# A minibinder against a DUF397 protein

An arginine on a loop near the target's C-terminus stands out in a site made largely of alanines and threonines. The target is a DUF397 domain-containing protein from Actinomycetes, possibly one domain of it, and the binder is a 70-residue minibinder. All structures and outcomes here are computed predictions, and none comes from an experiment.

Target sequence: MRQYAKATRSGNGNCVEWAVERDGVHVRDSKDPAGPELRFTHAEWAALTAAAATATPHPAITPTPTTTTLTRAGRSLRFTPAEWSAFTHAAATGECARQPQT

Starting binder: SKEEELRELLRRFRRGARIYMYTIFSFMEEIAETEDPEEREELIRELRDTLRKAREHFRYYLEKFREIAQ

Computed backbone of the complex, before any changes:
Amino acid sequence: MRQYAKATRSGNGNCVEWAVERDGVHVRDSKDPAGPELRFTHAEWAALTAAAATATPHPAITPTPTTTTLTRAGRSLRFTPAEWSAFTHAAATGECARQPQT
Amino acid sequence: SKEEELRELLRRFRRGARIYMYTIFSFMEEIAETEDPEEREELIRELRDTLRKAREHFRYYLEKFREIAQ
């Protein structure tokens, strides 16, 4: 099964989880591991995480005051401001970075 | 003030640039290490797409910078 990472700031809490694989990056909601899973190419992941880290508009990211919705290919994940903030910090500090596979 | 806005915009630009450059270097290193031609071509395609997205991201910030600085 996929090995999911999460933001260091999330600790044991609910969070964005992502798995960097050879075929791309898979994203899920830790509180719903059987729920929908979003998929991004590595190039798309770089753009998404850059947008998240800089609060730049991005088609996959729909922020509201109470919820950030991440949408891809007709699937959606919803996160609280705290969950999303932990993720944007992880993106800004390099935790989401792609690593070469061996 | 304009100065404060421009400095914040520069901080954001630098942050996004680091993410893109790390990704670009990661692909370049993997391409250099990969011997399988099909896998290498796939990595090159991903690198090209990343470069295109980086260019779009940089253009967004350069335009914002220009708008504030006028």

That arginine, target R98, meets S26, F27 and E30 on binder helix 1. The same helix runs across the target's helical A46, A47, A50 and T54. Binder helix 2 spans from the target's R22, past A43, to the loop at T56. Each candidate is made from, and compared with, the working design, the best one so far.

## 1. Positions 15, 20 and 30

This candidate changes R to V at position 15, Y to V at position 20 and E to Q at position 30, all on helix 1. R15 hydrogen-bonds to the target's A53 backbone, Y20 covers target A46, A47 and A50, and E30 forms a salt bridge with target R98.

It scores far below the starting design. The binder cannot be placed reliably, so the loss cannot be traced to one mutation.

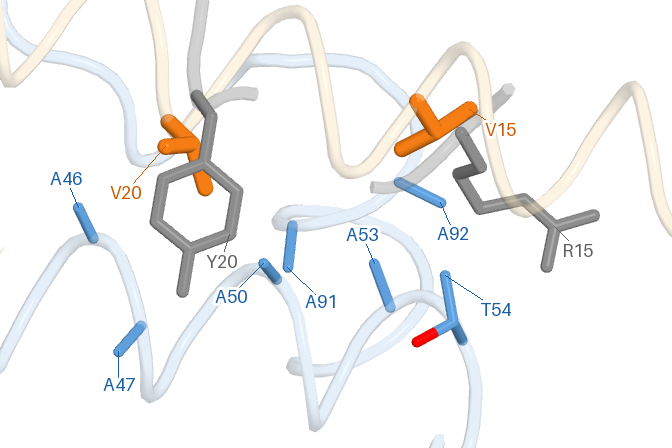
R to V at position 15 and Y to V at position 20, with old side chains gray, new ones orange, and target residues including A50, A53 and T54 blue. Here and below, any dashes link polar atoms that lie close in one sampled model; the text counts only contacts that most of the models share.

## 2. Positions 27, 50 and 61

The mutations are F to V at position 27 on helix 1, with T to I at position 50 and Y to L at position 61 on helix 2. F27 rests against target H42 and R98, T50 grazes target A43, and Y61 hydrogen-bonds to target T54 and T56.

Computed binding goes down sharply. V27 keeps only R98, I50 presses on A43, and L61 hardly reaches T56. The missing tyrosine hydrogen bonds are one plausible cause.

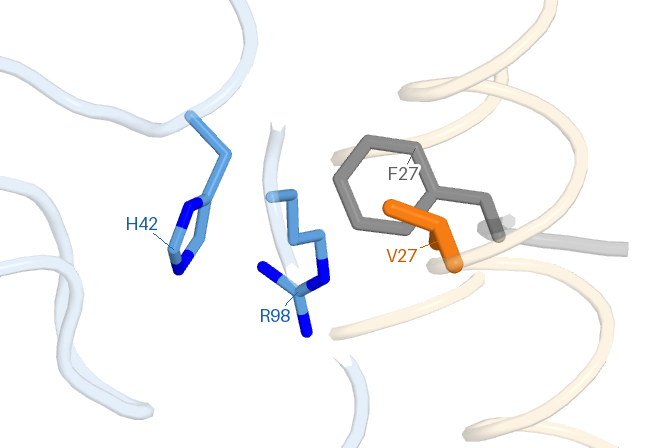
F to V at position 27, beside target H42 and R98.

## 3. Position 16

On helix 1, G to Q at position 16 adds a side chain where glycine only skims target A50 and T54.

The mutation is computed to be unfavorable. Q16 contacts both and hydrogen-bonds to target T54 and T56, but binder R15 loses target A53 and A92. The added bulk may shift a closely seated helix, costing more than the new bonds return.

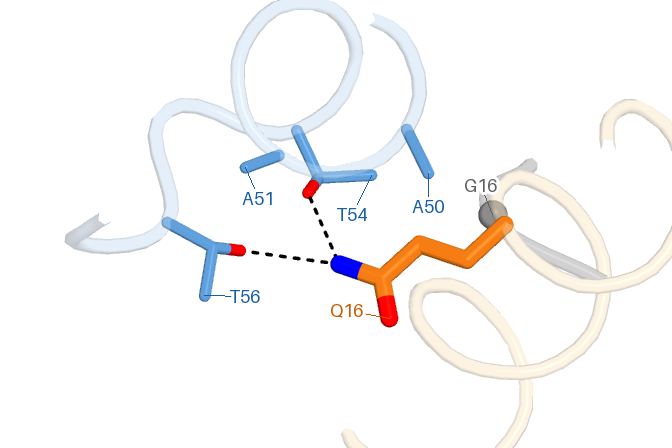
G to Q at position 16, facing target A50, T54 and T56.

## 4. Position 12

R to K at position 12 keeps the positive charge on a helix 1 residue that leans on target T54.

This scores below the working design. K12 gains a hydrogen bond to the T54 backbone, while binder R15, K53 and Y60 lose target T54, E44 and T56, respectively. Charge alone seems insufficient, and arginine's longer reach or flat tip may matter.

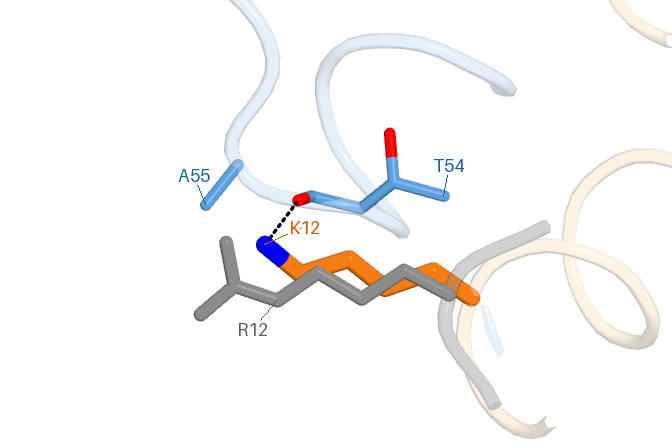
R to K at position 12, near target T54 and A55.

## 5. Position 50

T to W at position 50 puts a large ring system where threonine just brushes target A43.

Computed binding goes down steeply, and no dependable bound arrangement emerges. There is probably too little room for tryptophan against this target helix.

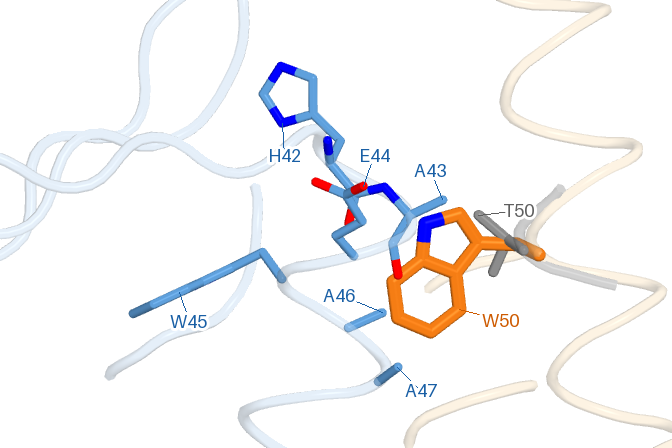
T to W at position 50, laid onto the earlier pose beside target H42 through A47.

## 6. Position 22

Y to R at position 22 replaces a binder helix 1 ring that lies against target A97.

The candidate scores above the starting design and becomes the working design. Binder R22 touches the same alanine, so the contacts do not explain the gain.

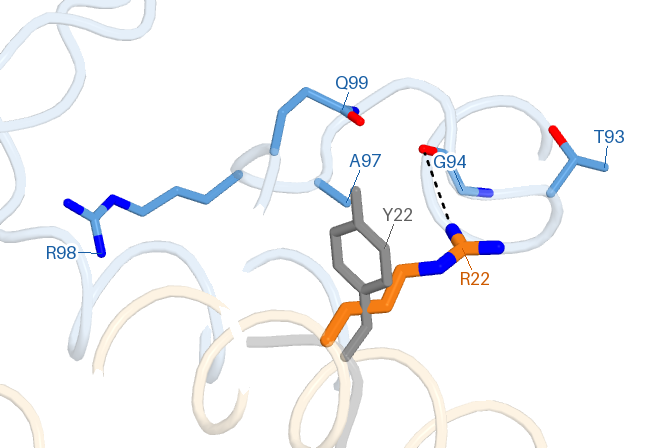
Y to R at position 22, near target T93, A97 and R98.

## 7. Position 61

With Y to I at position 61, a branched hydrocarbon replaces the tyrosine that hydrogen-bonds to target T56.

Computed binding goes down. I61 only grazes T56, and binder R15 loses packing against target A53 and T54, although binder R12 and H57 gain contacts. Isoleucine likely lacks both the reach and the hydroxyl that suit this loop.

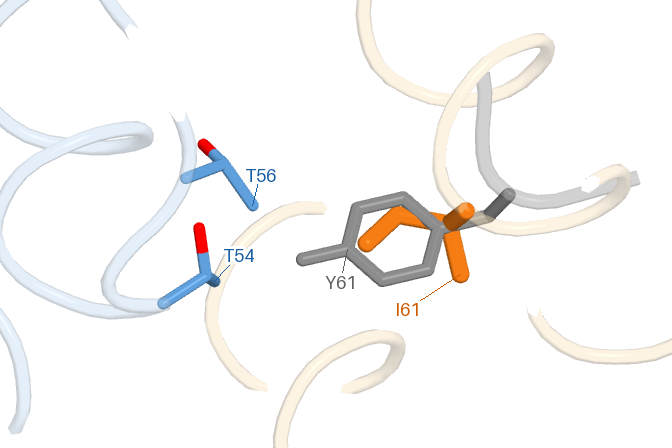
Y to I at position 61, beside target T54 and T56.

## 8. Positions 12, 22 and 27

This candidate combines R to N at position 12, R to T at position 22 and F to W at position 27. On the target, the old residues touch T54, A97 and the H42/R98 pair, respectively.

The set is computed to be strongly unfavorable. Each new residue keeps those partners, but binder R15 loses packing and binder E46 loses its hydrogen bond to the target's A43 backbone. The helices may have shifted, though no single mutation can be blamed.

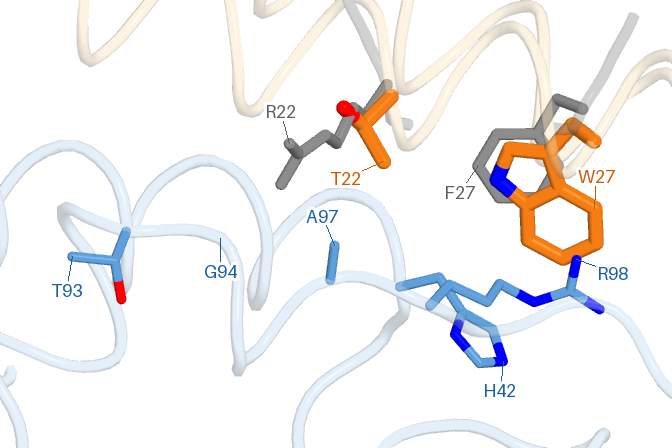
R to T at position 22 and F to W at position 27, with target H42, A97 and R98.

## 9. Position 46

E to K at position 46 reverses the charge of the helix 2 residue that hydrogen-bonds to the target's A43 backbone.

It scores far below the working design, and its placement on the target is uncertain. A43 lies at the start of a helix, where exposed backbone NH groups generally favor an acid. Lysine cannot accept such a bond and may also be repelled by nearby target arginines.

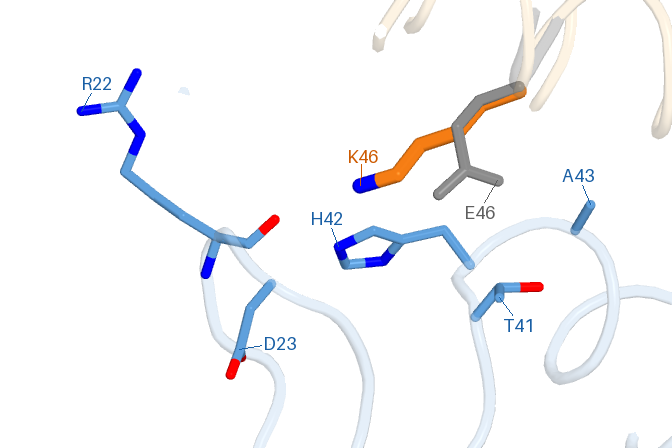
E to K at position 46, laid onto the earlier pose near target R22, H42 and A43.

## 10. Positions 2, 27 and 30

The mutations are K to M at position 2, F to Y at position 27 and E to D at position 30. K2, on helix 1, has no lasting target partner, F27 touches target H42 and R98, and E30 pairs with R98.

Computed binding goes down by a wide margin. Y27 and D30 keep the old partners, D30 adds target P100 and Q101, and M2 stays unengaged. Binder E46 loses its bond to target A43, which may outweigh these additions, but the mutations' effects are not separated.

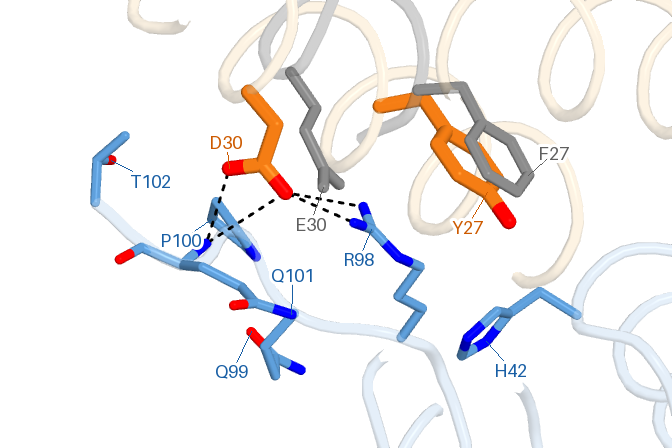
E to D at position 30 and F to Y at position 27, with target H42 and R98 through T102.

## 11. Position 23

T to I at position 23 swaps a small polar residue on helix 1, in contact with target A46, for a larger nonpolar one.

The mutation is computed to be favorable and joins the working design. I23 still sits on A46, and binder H57 and Y61 gain contacts around target T56. Binder Y20 loses target A47, and binder S26 its hydrogen bond to target R98. Isoleucine probably matches alanine's methyl group better than threonine does.

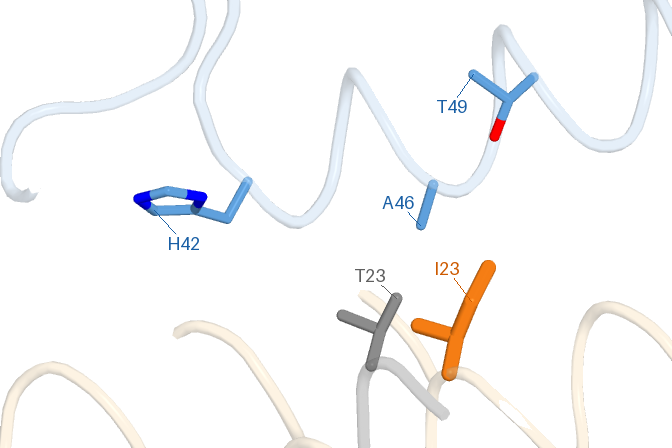
T to I at position 23, facing target H42, A46 and T49.

## 12. Position 30

E to D at position 30, now alone, shortens the acid that pairs with target R98.

Computed binding is essentially unchanged, and the working design keeps E30. D30 makes the same salt bridge, suggesting that either length can reach the flexible arginine.

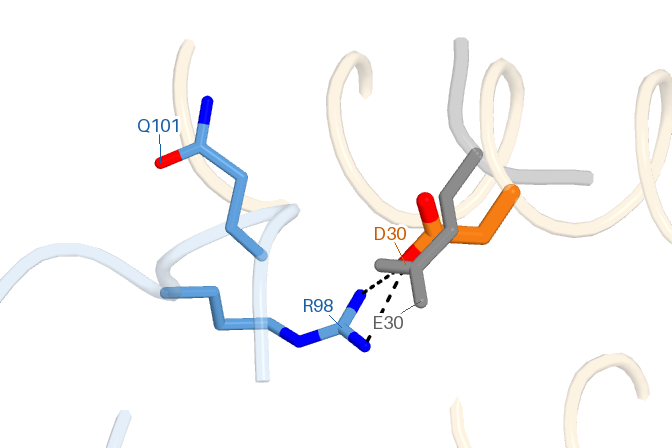
E to D at position 30, near target R98 and Q101.

## 13. Position 23

I to G at position 23 removes the side chain that covers target A46.

The candidate scores below the working design. G23 has no persistent partner, and the contacts recently gained by binder H57 and Y61 disappear. Lost nonpolar packing is a likely cause, and glycine may also loosen the helix.

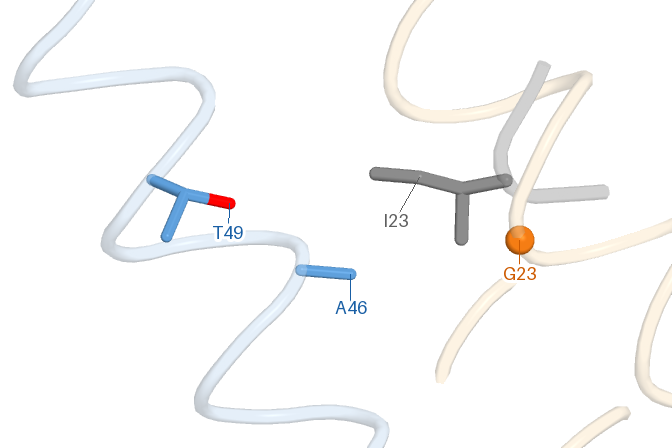
I to G at position 23, opposite target A46 and T49.

## 14. Positions 23, 50 and 60

Here I to Y at position 23 accompanies T to I at position 50 and Y to M at position 60. I23 touches target A46, T50 skims target A43 and A46, and Y60, on helix 2, lies against target T56 and P57.

Together they are computed to be unfavorable. Y23 adds hydrogen bonds to target W45, T49 and C96, and I50 meets target H42 and A43. However, M60 loses P57 and binder E46 loses its bond to A43. Crowding or poorer cover of the loop could be responsible.

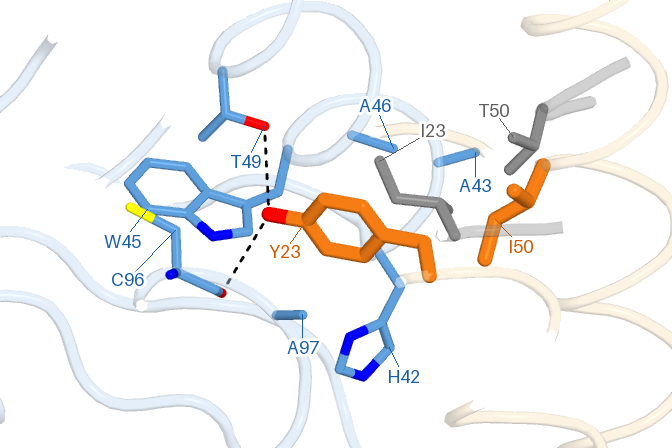
I to Y at position 23 and T to I at position 50, with target A43, W45, A46, T49 and C96.

## 15. Position 61

Y to S at position 61 keeps a hydroxyl but removes the ring. Y61 currently rests on target T56 and hydrogen-bonds to it and to the T54 backbone.

Computed binding goes down greatly. S61 makes no sustained contact with the target, so the hydroxyl appears useful only when carried far enough out, by a ring that also packs against the loop.

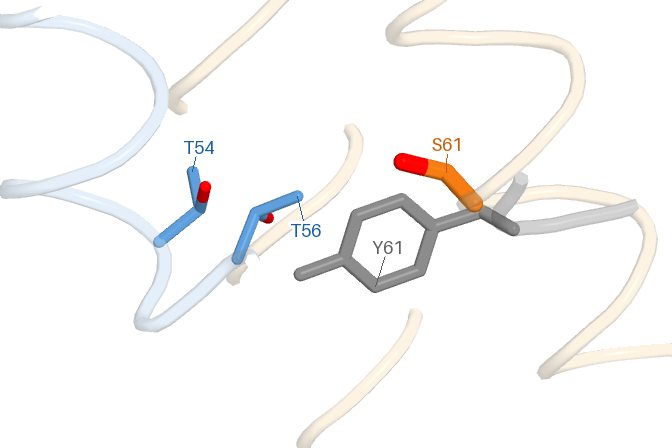
Y to S at position 61, near target T54 and T56.

## 16. Positions 27, 30 and 33

Helix 1 takes F to I at position 27, E to D at position 30 and E to R at position 33. F27 contacts target H42 and R98, E30 pairs with R98, and E33 has no regular target partner.

Computed binding goes up, and all three mutations enter the working design. I27 touches only R98, D30 keeps the salt bridge and adds a hydrogen bond to target Q99, and R33 remains unengaged. Target R98 also gains a hydrogen bond from binder S26 and a salt bridge from binder E46. A smaller residue at position 27 may let the arginine settle among these partners, but the credit belongs to the set.

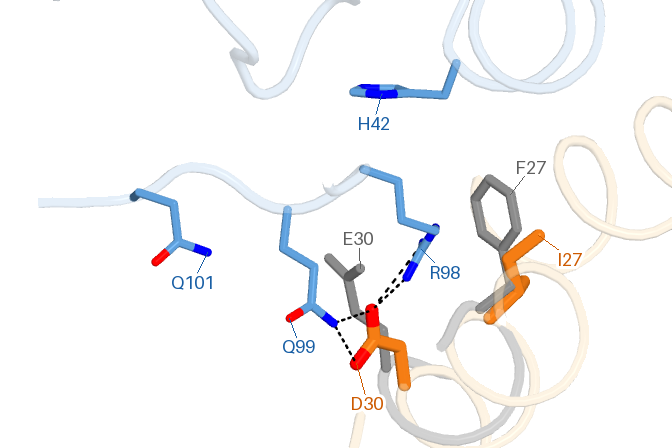
E to D at position 30 and F to I at position 27, with target H42, R98 and Q99.

## 17. Position 27

I to V at position 27 trims a carbon from the side chain lying against target R98.

The candidate scores about level with the working design, which keeps I27. V27 holds the same contact, so either branched residue seems adequate. The loss in candidate 2 may therefore reflect its other mutations or its different background.

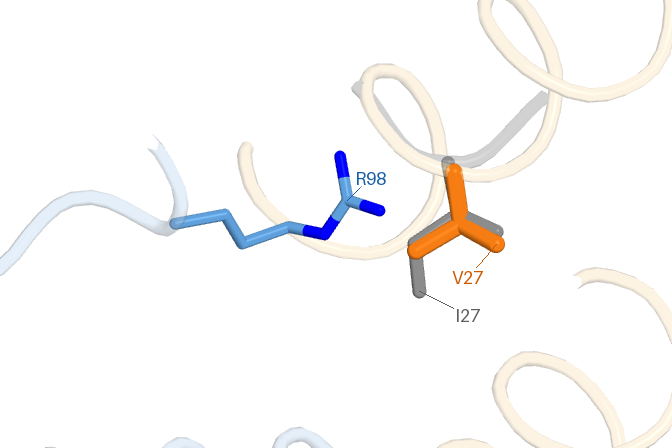
I to V at position 27, beside target R98.

## 18. Positions 12, 30 and 60

The mutations are R to I at position 12, D to T at position 30 and Y to N at position 60. R12 now hydrogen-bonds to the backbone of target T54 and A55, D30 engages target R98 and Q99, and Y60 covers target T56 and P57.

The combination scores far below the working design and yields no trustworthy placement. Losing the arginine, the acid or the ring could each contribute.

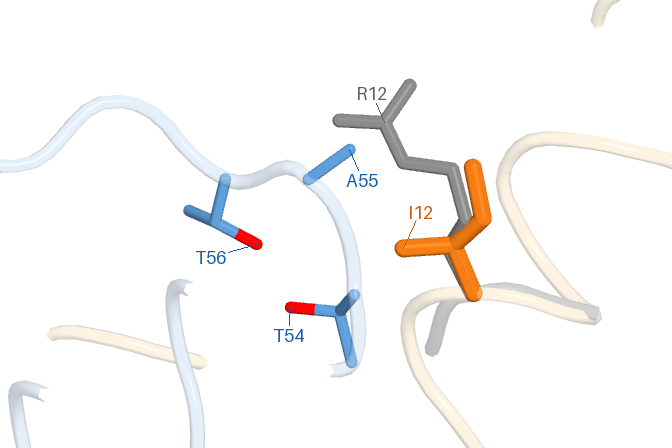
R to I at position 12, laid onto the earlier pose near target T54, A55 and T56.

## The resulting design

Candidate 16 is the best overall. It scores far above the start, with a confidently predicted interface. It carries Y to R at position 22, T to I at position 23, F to I at position 27, E to D at position 30 and E to R at position 33.

Final binder: SKEEELRELLRRFRRGARIYMRIIFSIMEDIARTEDPEEREELIRELRDTLRKAREHFRYYLEKFREIAQ

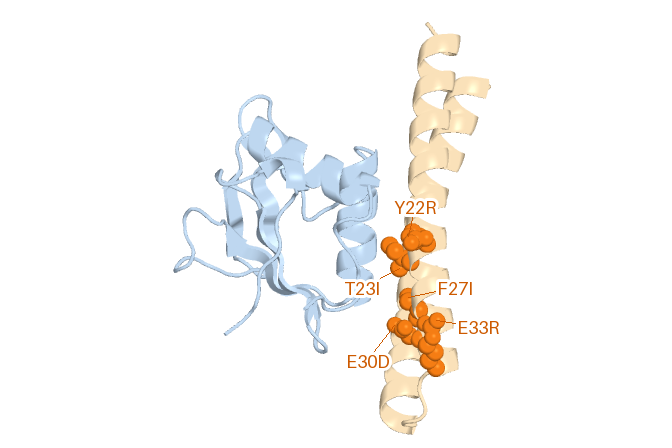
The whole final complex, with the target pale blue, the binder pale orange and side chains that differ from the start as orange spheres.

## What this target wants

Around target R98, the predictions favor acids at binder positions 30 and 46, with isoleucine or valine at 27. Aspartate and glutamate perform alike at 30 when compared alone. Binder E39 and E42 also pair with target R22 in the model, though neither is varied.

Over the target's alanine-rich helix, the predictions favor close nonpolar packing: isoleucine at binder position 23 and glycine at 16, beside I19 and Y20. Along target A53 to P57, they favor long side chains: arginine at binder position 12 and tyrosine at 61. Binder R15 and Y60 also engage this stretch, but are changed only in combinations. Arginine is preferred to tyrosine at binder position 22, for reasons that remain unclear.

The predictions disfavor lysine at binder position 46, added bulk at 16 or 50, glycine at 23 and shorter replacements for Y61. Extra hydrogen bonds are no guarantee of better computed binding, particularly when existing contacts are lost elsewhere.